# Mutating a helical minibinder against the repressor NrdR

The chemical problem at this site was to cover an oily patch ringed by charges. The target, the transcriptional repressor NrdR from Opitutus terrae, presented phenylalanine, valine and isoleucine side chains beside arginines and glutamates. Burying nonpolar surface is generally favorable, whereas taking a charge out of water is costly unless it finds a partner.

Target sequence: MRCPKCTSIEDKVIDSRISKEGSTIRRRRECLECGYRFSTTESLVRDGIVVIKRDGRREEFSRDKLLHAVRAACHKRPVDVEQITMLIEDVIDMLEAHYDSEIPSAAIGDAVMQRLRSMDQVAYVRFASVYKEFRDVSEFMQEISALGKKEK

Starting binder, a 93-residue minibinder: GKEEFLREFEKFQKELNKGFDKKIKEDPSPDMRKAYRNAKKVLKKVRDRIEADPFTVLDLIDKFMEEYKGNSAMMRFFRPLLGFVRKQLKKMQ

Co-folded model of the target and the binder:
């Protein structure tokens, strides 16, 4: 990897940490020319993954779009960037284990909400509020009373 | 703008309060009756914040969510409240 300080491409890996599912590796590197230490992340390229929206439309999967949505839900919460990054990679790994090349958008949302609930309840509510639009009083009343419904 | 946001919120607040008032009288659970009363109080505070400074209303809702963290009924109430408020704030841009 090109050193950000001296632009040498000669470095050594001094530490590696692998995601739970093995698809993402975070590496600490040291430049062999100047000794500068820096970090890199490696992940599988996930070409051709398609998200099936609720209305049937197809959209290319975007890790960055998902990352931005989770970051927004975690704004001003005691959740660091590493926790968010690992949540995203865990979600992607789980989805790829259960789906081939087409993933329902509901499955993505559910996977994120399940993990956010144990991480930060406020971030969970913020994220979940984007997934359901409540348009009438009946849906509001039903939600607070929780009659016949379970949170995931 | 701000005037339309406030009008739409007051419409929802009026209808919600009617439903909450019925539930306060009829729900056998003291905890749920308290949650309905607290939801009414939150709606009033949010309405007043929209009138005073709509661009800080999300900060107010965040404060309430932290206050009621662990209360299942109130956290369920905040989900649709947030959705409504965010939609209205987008319209102001």
């Amino acid at each position: 990897m090109r050193c950000p300080k001296c632009t040498s491409i000669e470095d050594k890996v001094i530490d590696s940490r692998i995601s739970k599912e093995g698809s993402t590796i975070r590496r600490r590197r040291e430049c062999l020319e100047c000794g500068y230490r820096f970090s890199t992340t490696e992940s599988l390229v996930r070409d051709g993954i398609v998200v099936i929206k609720r209305d049937g439309r197809r959209e290319e999967f975007s890790r960055d779009k998902l990352l931005h949505a989770v970051r927004a839900a975690c704004h001003k919460r005691p959740v660091d960037v590493e926790q968010i990054t690992m949540l995203i990679e865990d979600v992607i790994d789980m989805l790829e284990a259960h789906y081939d090349s087409e993933i329902p958008s509901a499955a993505i949302g559910d996977a994120v909400m399940q993990r956010l609930r144990s991480m930060d309840q406020v971030a969970y509510v913020r994220f979940a509020s984007v997934y359901k639009e409540f348009r009438d009083v009946s849906e509001f009343m039903q939600e607070i009373s929780a009659l016949g419904k379970k949170e995931k | 703008g701000k005037e339309e946001f406030l009008r739409e919120f007051e419409k929802f607040q009026k209808e919600l309060n009617k439903g909450f008032d019925k539930k306060i009288k009829e729900d056998p659970s003291p905890d749920m009756r308290k949650a309905y009363r607290n939801a009414k109080k939150v709606l009033k505070k949010v309405r007043d914040r929209i009138e005073a400074d709509p661009f800080t209303v999300l900060d107010l809702i965040d404060k309430f969510m932290e206050e009621y963290k662990g209360n299942s009924a109130m956290m369920r109430f905040f989900r649709p409240l947030l959705g409504f408020v965010r939609k209205q704030l987008k319209k102001m841009q």

Every structure and outcome here came from computation, and no binding was measured. Each variant was built on and compared with the reference, the best design up to that point. Mutated positions always belong to the binder.

## 1. Leu16 and Phe77

With serine in place of Leu16 and lysine in place of Phe77, predicted affinity decreased sharply. In the starting design, Leu16 had rested against the target's Val137 and Phe140, and Phe77 against its Ile144. The variant could not be placed on the target with confidence. Making these nonpolar residues polar or charged probably undermined the hydrophobic interface, though their separate effects were unknown.

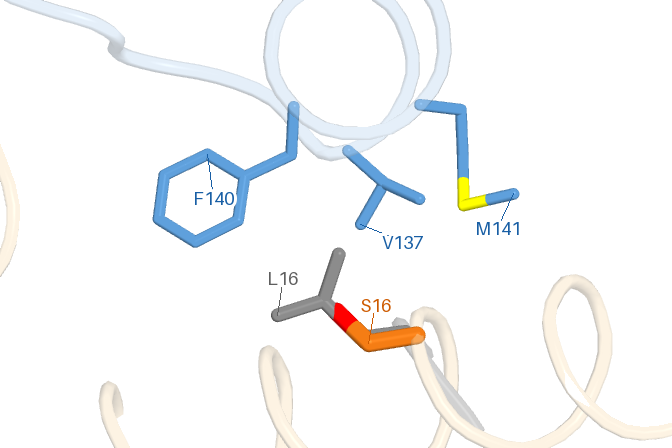
Serine in place of Leu16, overlaid on the earlier design's pose near target Val137, Phe140 and Met141, with the old side chain gray, the new one orange and target residues blue. Each close-up shows one of several predicted models, with close polar atoms joined by dashes; the text follows the consensus of the predictions, so the two can differ.

## 2. Lys69 and Ser72

Isoleucine in place of Lys69, together with glutamate in place of Ser72, increased predicted affinity. Lys69, in a loop, had touched the target's Gln121 but lay near the like charge of its Arg77; isoleucine removed that charge and settled against target Val122. On helix 4, Ser72 had lacked a steady partner, whereas glutamate formed a salt bridge with target Arg117 and touched Leu147. Either mutation could have helped, and both entered the reference.

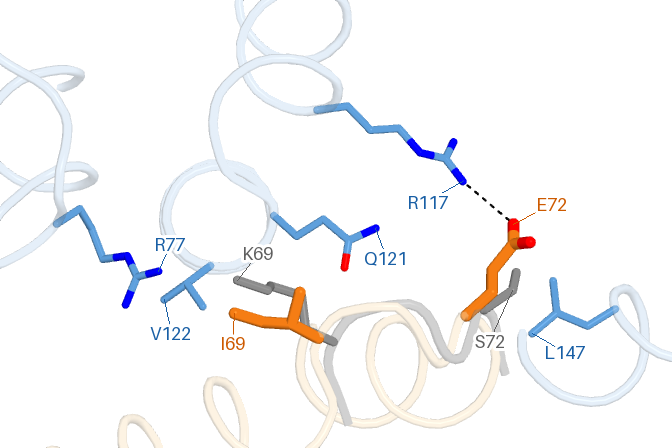
Isoleucine in place of Lys69 and glutamate in place of Ser72, with target Arg77, Arg117, Gln121, Val122 and Leu147.

## 3. Asp62 and Met75

Predicted affinity decreased with glutamate in place of Asp62 and leucine in place of Met75. The longer acid, on helix 3, kept the salt bridge to target Arg126. Methionine had reached the target's Gln121, Val122 and Val125, but the shorter, branched leucine met only Gln121. Lost packing was a plausible cause, although the glutamate may also have mattered.

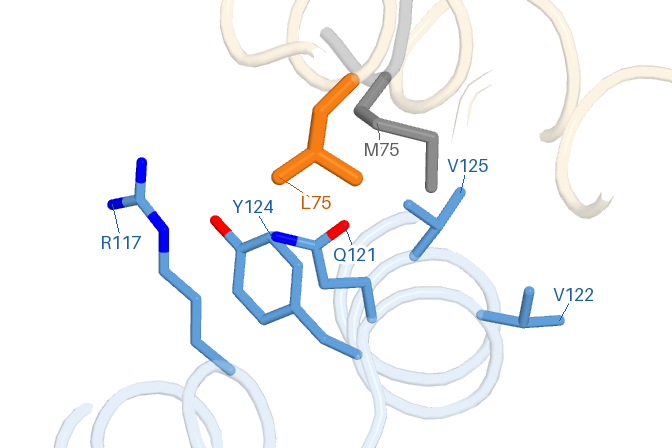
Leucine in place of Met75, with target Arg117, Gln121, Val122, Tyr124 and Val125.

## 4. Arg79

Histidine in place of Arg79 left predicted affinity essentially unchanged. On helix 4, arginine had touched the target's Ala128 and paired with its Glu143. Histidine gave up that salt bridge, but hydrogen-bonded to the target backbone at Ala128 and Lys132 and nestled against those residues, Ser129 and Phe134. The exchange appeared about even, and the reference kept arginine.

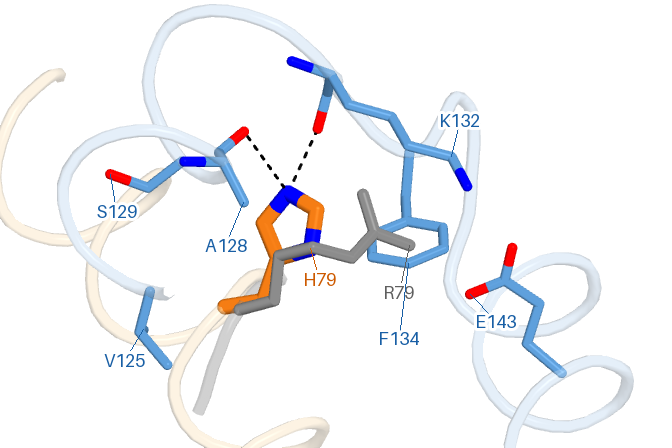
Histidine in place of Arg79, with target Val125, Ala128, Ser129, Lys132, Phe134 and Glu143.

## 5. Phe12 and Glu72

Tyrosine in place of Phe12 and isoleucine in place of Glu72 together decreased predicted affinity. The ring at position 12, on helix 1, still met target Phe140. Isoleucine, however, preserved neither the salt bridge to target Arg117 nor the contact with Leu147. This suggested that the acid was useful, though a cost from the tyrosine hydroxyl could not be excluded.

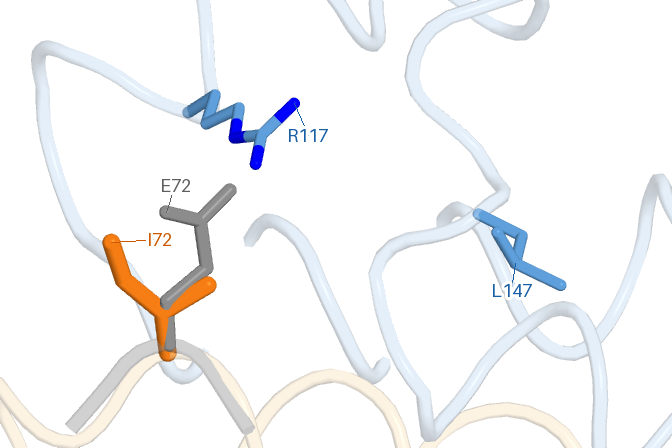
Isoleucine in place of Glu72, with target Arg117 and Leu147.

## 6. Arg86

With tryptophan in place of Arg86, predicted affinity decreased. Despite lying near the positive charge of target Arg126, this helix 4 arginine had packed against that residue and hydrogen-bonded to its backbone and to Ser129. Tryptophan only grazed target Val130. The lost interactions apparently outweighed any relief from repulsion.

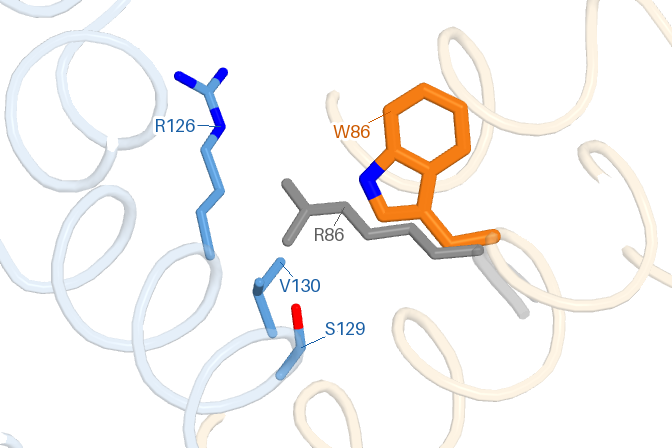
Tryptophan in place of Arg86, with target Arg126, Ser129 and Val130.

## 7. Phe20 and Asp62

Valine in place of Phe20 and lysine in place of Asp62 brought a large decrease in predicted affinity. No reliable binding arrangement emerged. Phe20, on helix 1, had covered the target's Met141 and Ile144, a span probably too wide for valine. Lysine reversed the charge that had paired with target Arg126. Either could have disrupted the complex.

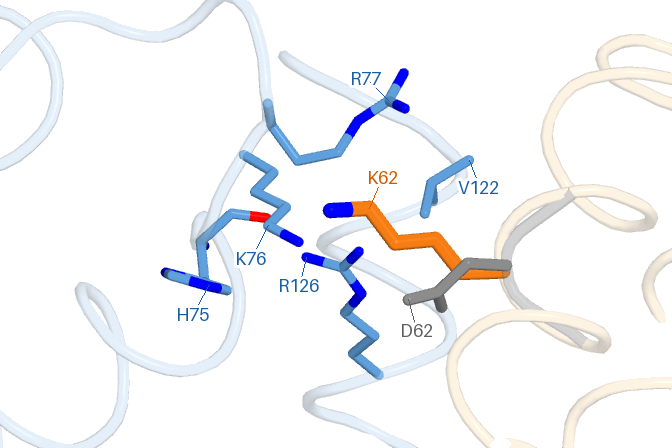
Lysine in place of Asp62, overlaid on the earlier design's pose near target His75, Lys76, Arg77, Val122 and Arg126.

## 8. Leu16 and Arg76

Predicted affinity held roughly steady with valine in place of Leu16 and aspartate in place of Arg76. Valine kept target Phe140 but lost Val137. Arg76, on helix 4, had leaned on target Leu147 near the like charge of Arg117, while aspartate merely brushed Glu143 and Leu147. Reduced repulsion may have offset thinner packing. Neither mutation was kept.

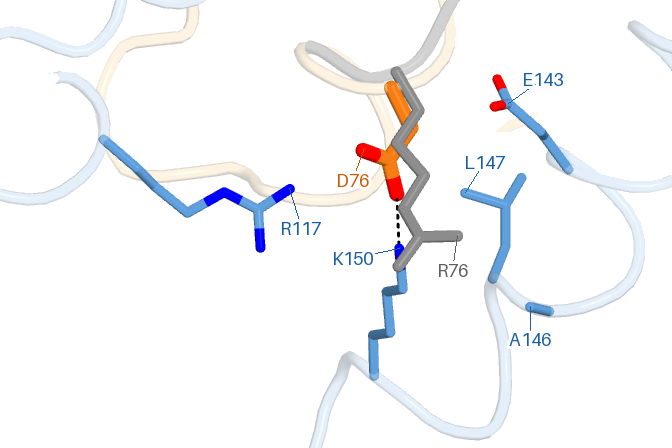
Aspartate in place of Arg76, with target Arg117, Glu143, Ala146, Leu147 and Lys150.

## 9. Phe12 and Asp62

Threonine in place of Phe12, combined with glutamate in place of Asp62, decreased predicted affinity steeply. Threonine lost the ring's contact with target Phe140. Glutamate still paired with target Arg126 and now touched Val122, but binder Ile69 and Met75 lost that valine, and binder Gly70 lost its backbone hydrogen bond to target Gln121. The longer acid may have displaced its neighbors, though the missing ring could also have been responsible.

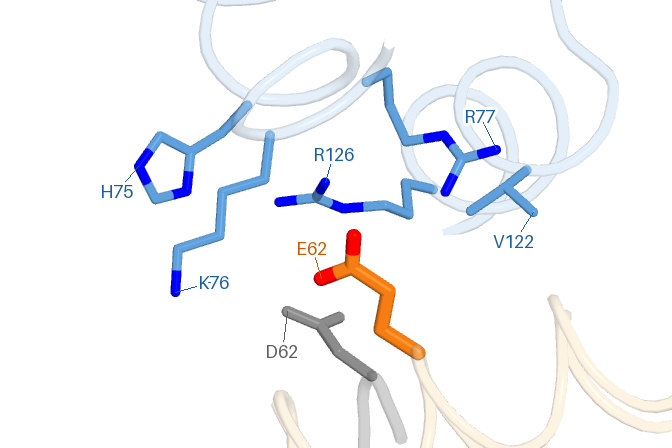
Glutamate in place of Asp62, with target His75, Lys76, Arg77, Val122 and Arg126.

## 10. Met65

Phenylalanine in place of Met65 decreased predicted affinity. Both side chains reached the target's Val122 and Val125 from helix 3, but with the ring present, binder Ile69 lost Val122 and binder Leu82 lost Val125. Flexible methionine seemed to share this surface better than a rigid ring.

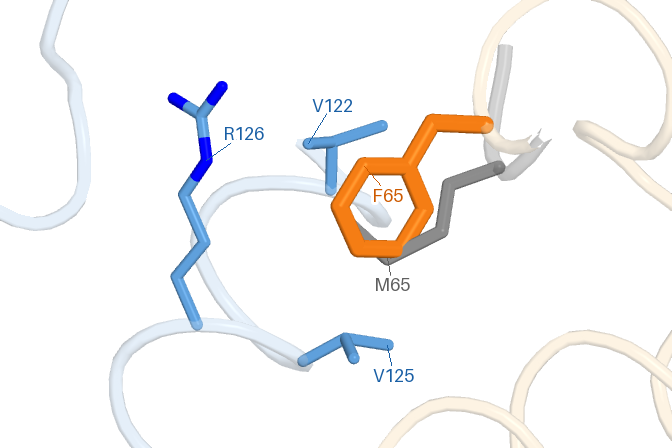
Phenylalanine in place of Met65, with target Val122, Val125 and Arg126.

## 11. Arg76 and Arg79

With leucine in place of Arg76 and histidine in place of Arg79, predicted affinity increased. Leucine removed the charge near target Arg117 and extended the packing from Leu147 to Phe134, Glu143 and Ile144. Histidine again traded the Glu143 salt bridge for hydrogen bonds to the target backbone, and binder Met32 and Ala73 gained contact with target Ile144. Because histidine alone had been neutral in variant 4, the gain probably came from leucine, by itself or in cooperation with histidine. Both joined the reference.

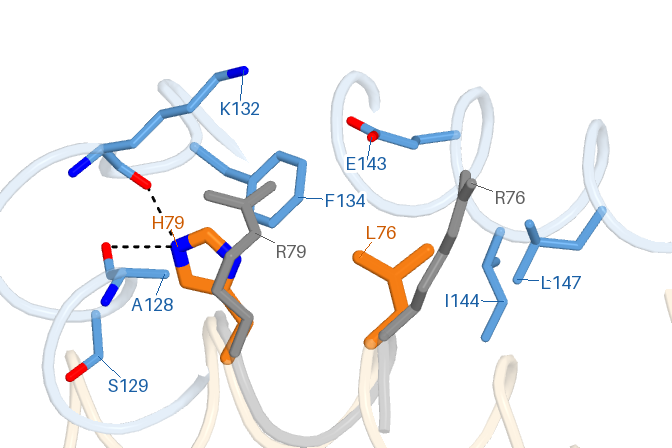
Leucine in place of Arg76 and histidine in place of Arg79, with target Ala128, Ser129, Lys132, Phe134, Glu143, Ile144 and Leu147.

## 12. Met32 and Glu66

Predicted affinity decreased greatly with glycine in place of Met32 and serine in place of Glu66. From helix 2, methionine had covered the target's Ile144, Leu147 and Gly148; glycine held none of them and may also have loosened the helix. Serine, on helix 3, could not replace the salt bridge to target Arg77. The two losses could not be ranked.

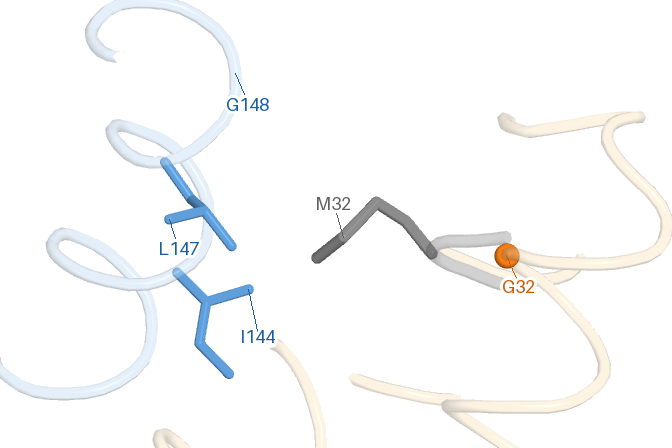
Glycine in place of Met32, with target Ile144, Leu147 and Gly148.

## 13. Asp62

Phenylalanine in place of Asp62 caused a large decrease in predicted affinity. The ring lay against target Arg126 but could not form a salt bridge, and binder Met32 lost target Leu147. As the only lone mutation tested here, it gave the clearest sign that aspartate mattered, probably through its charge.

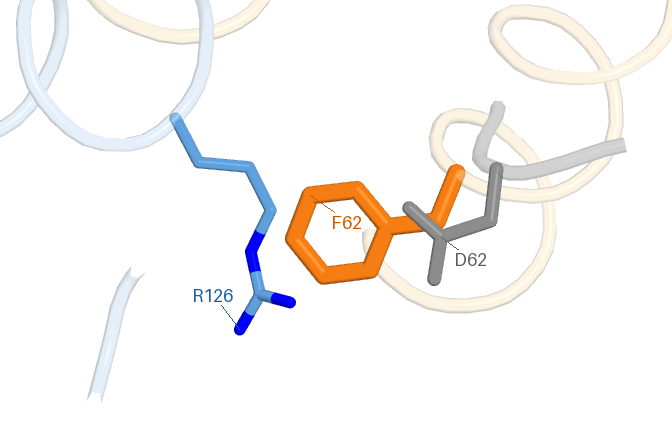
Phenylalanine in place of Asp62, with target Arg126.

## 14. Glu15 and Lys23

Aspartate in place of Glu15 and methionine in place of Lys23, both on helix 1, decreased predicted affinity. Either acid touched target Val137. Methionine exchanged the lysine's hydrogen bond to target Ser145 for contact with Ile144, while binder Ala73 lost Ile144 and Met32 lost Leu147. The new packing may have come at its neighbors' expense, though the mutations were not separated.

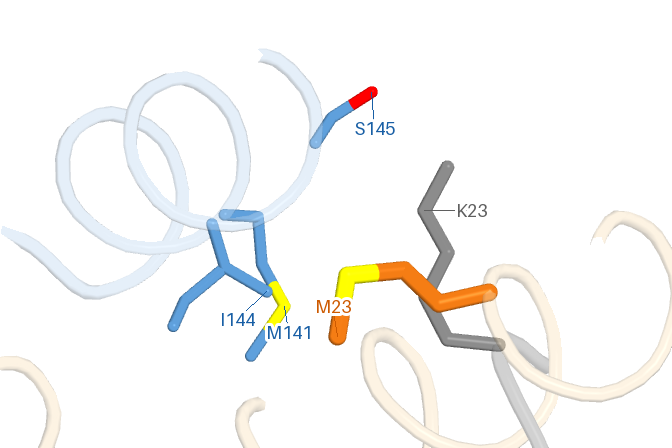
Methionine in place of Lys23, with target Met141, Ile144 and Ser145.

## 15. Pro80

Predicted affinity increased with phenylalanine in place of Pro80. Proline had touched the target's Phe134 and Phe140; the larger ring kept both and also reached Asp136 and Val137. It probably filled this aromatic patch more completely, and restoring a backbone NH may have steadied helix 4. The mutation was kept.

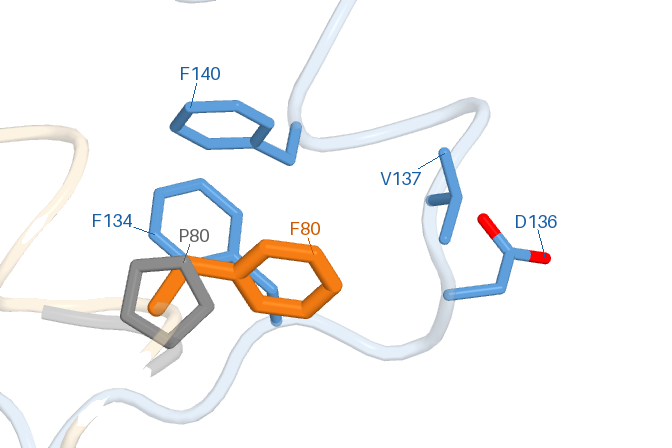
Phenylalanine in place of Pro80, with target Phe134, Asp136, Val137 and Phe140.

## The final design

Variant 15 was the best overall, carrying Ile69, Glu72, Leu76, His79 and Phe80. Its interface was modelled with confidence, and its predicted affinity was far above that of the starting design.

Final binder: GKEEFLREFEKFQKELNKGFDKKIKEDPSPDMRKAYRNAKKVLKKVRDRIEADPFTVLDLIDKFMEEYIGNEAMMLFFHFLLGFVRKQLKKMQ

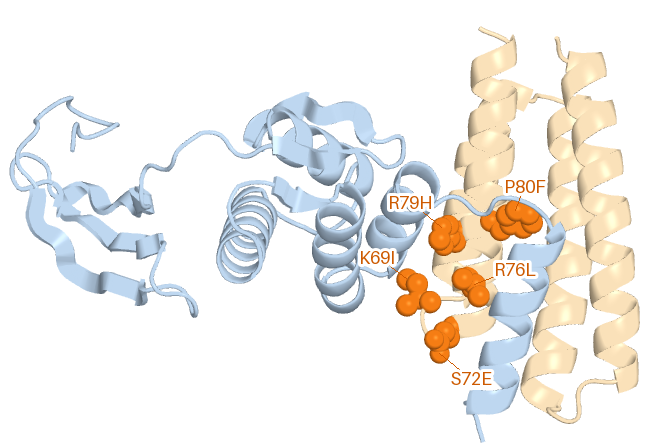
The final complex, with the target pale blue, the binder pale orange and side chains that differ from the start as orange spheres.

## What the target wanted

The predictions favored nonpolar coverage of the target's Phe134, Val137, Phe140, Met141, Ile144 and Leu147, supplied by binder Leu16, Phe20, Met32, Leu76, Phe77 and Phe80. Around target Val122 and Val125, they favored flexible methionines at binder positions 65 and 75, with isoleucine at 69.

At the rim, they favored acids facing the target's arginines: Asp62 to Arg126, Glu66 to Arg77 and Glu72 to Arg117. Binder Arg86 and Lys23 supplied hydrogen bonds, and position 79 accepted arginine or histidine. Support was most direct for Asp62, Met65, Phe80 and Arg86, where single mutations were tested.

The predictions argued against putting small or polar residues in the hydrophobic center, removing or lengthening the acid at 62, and placing aromatic rings at 65 or 86. Positive charge near target arginines seemed best avoided unless, like Arg86, it also made hydrogen bonds.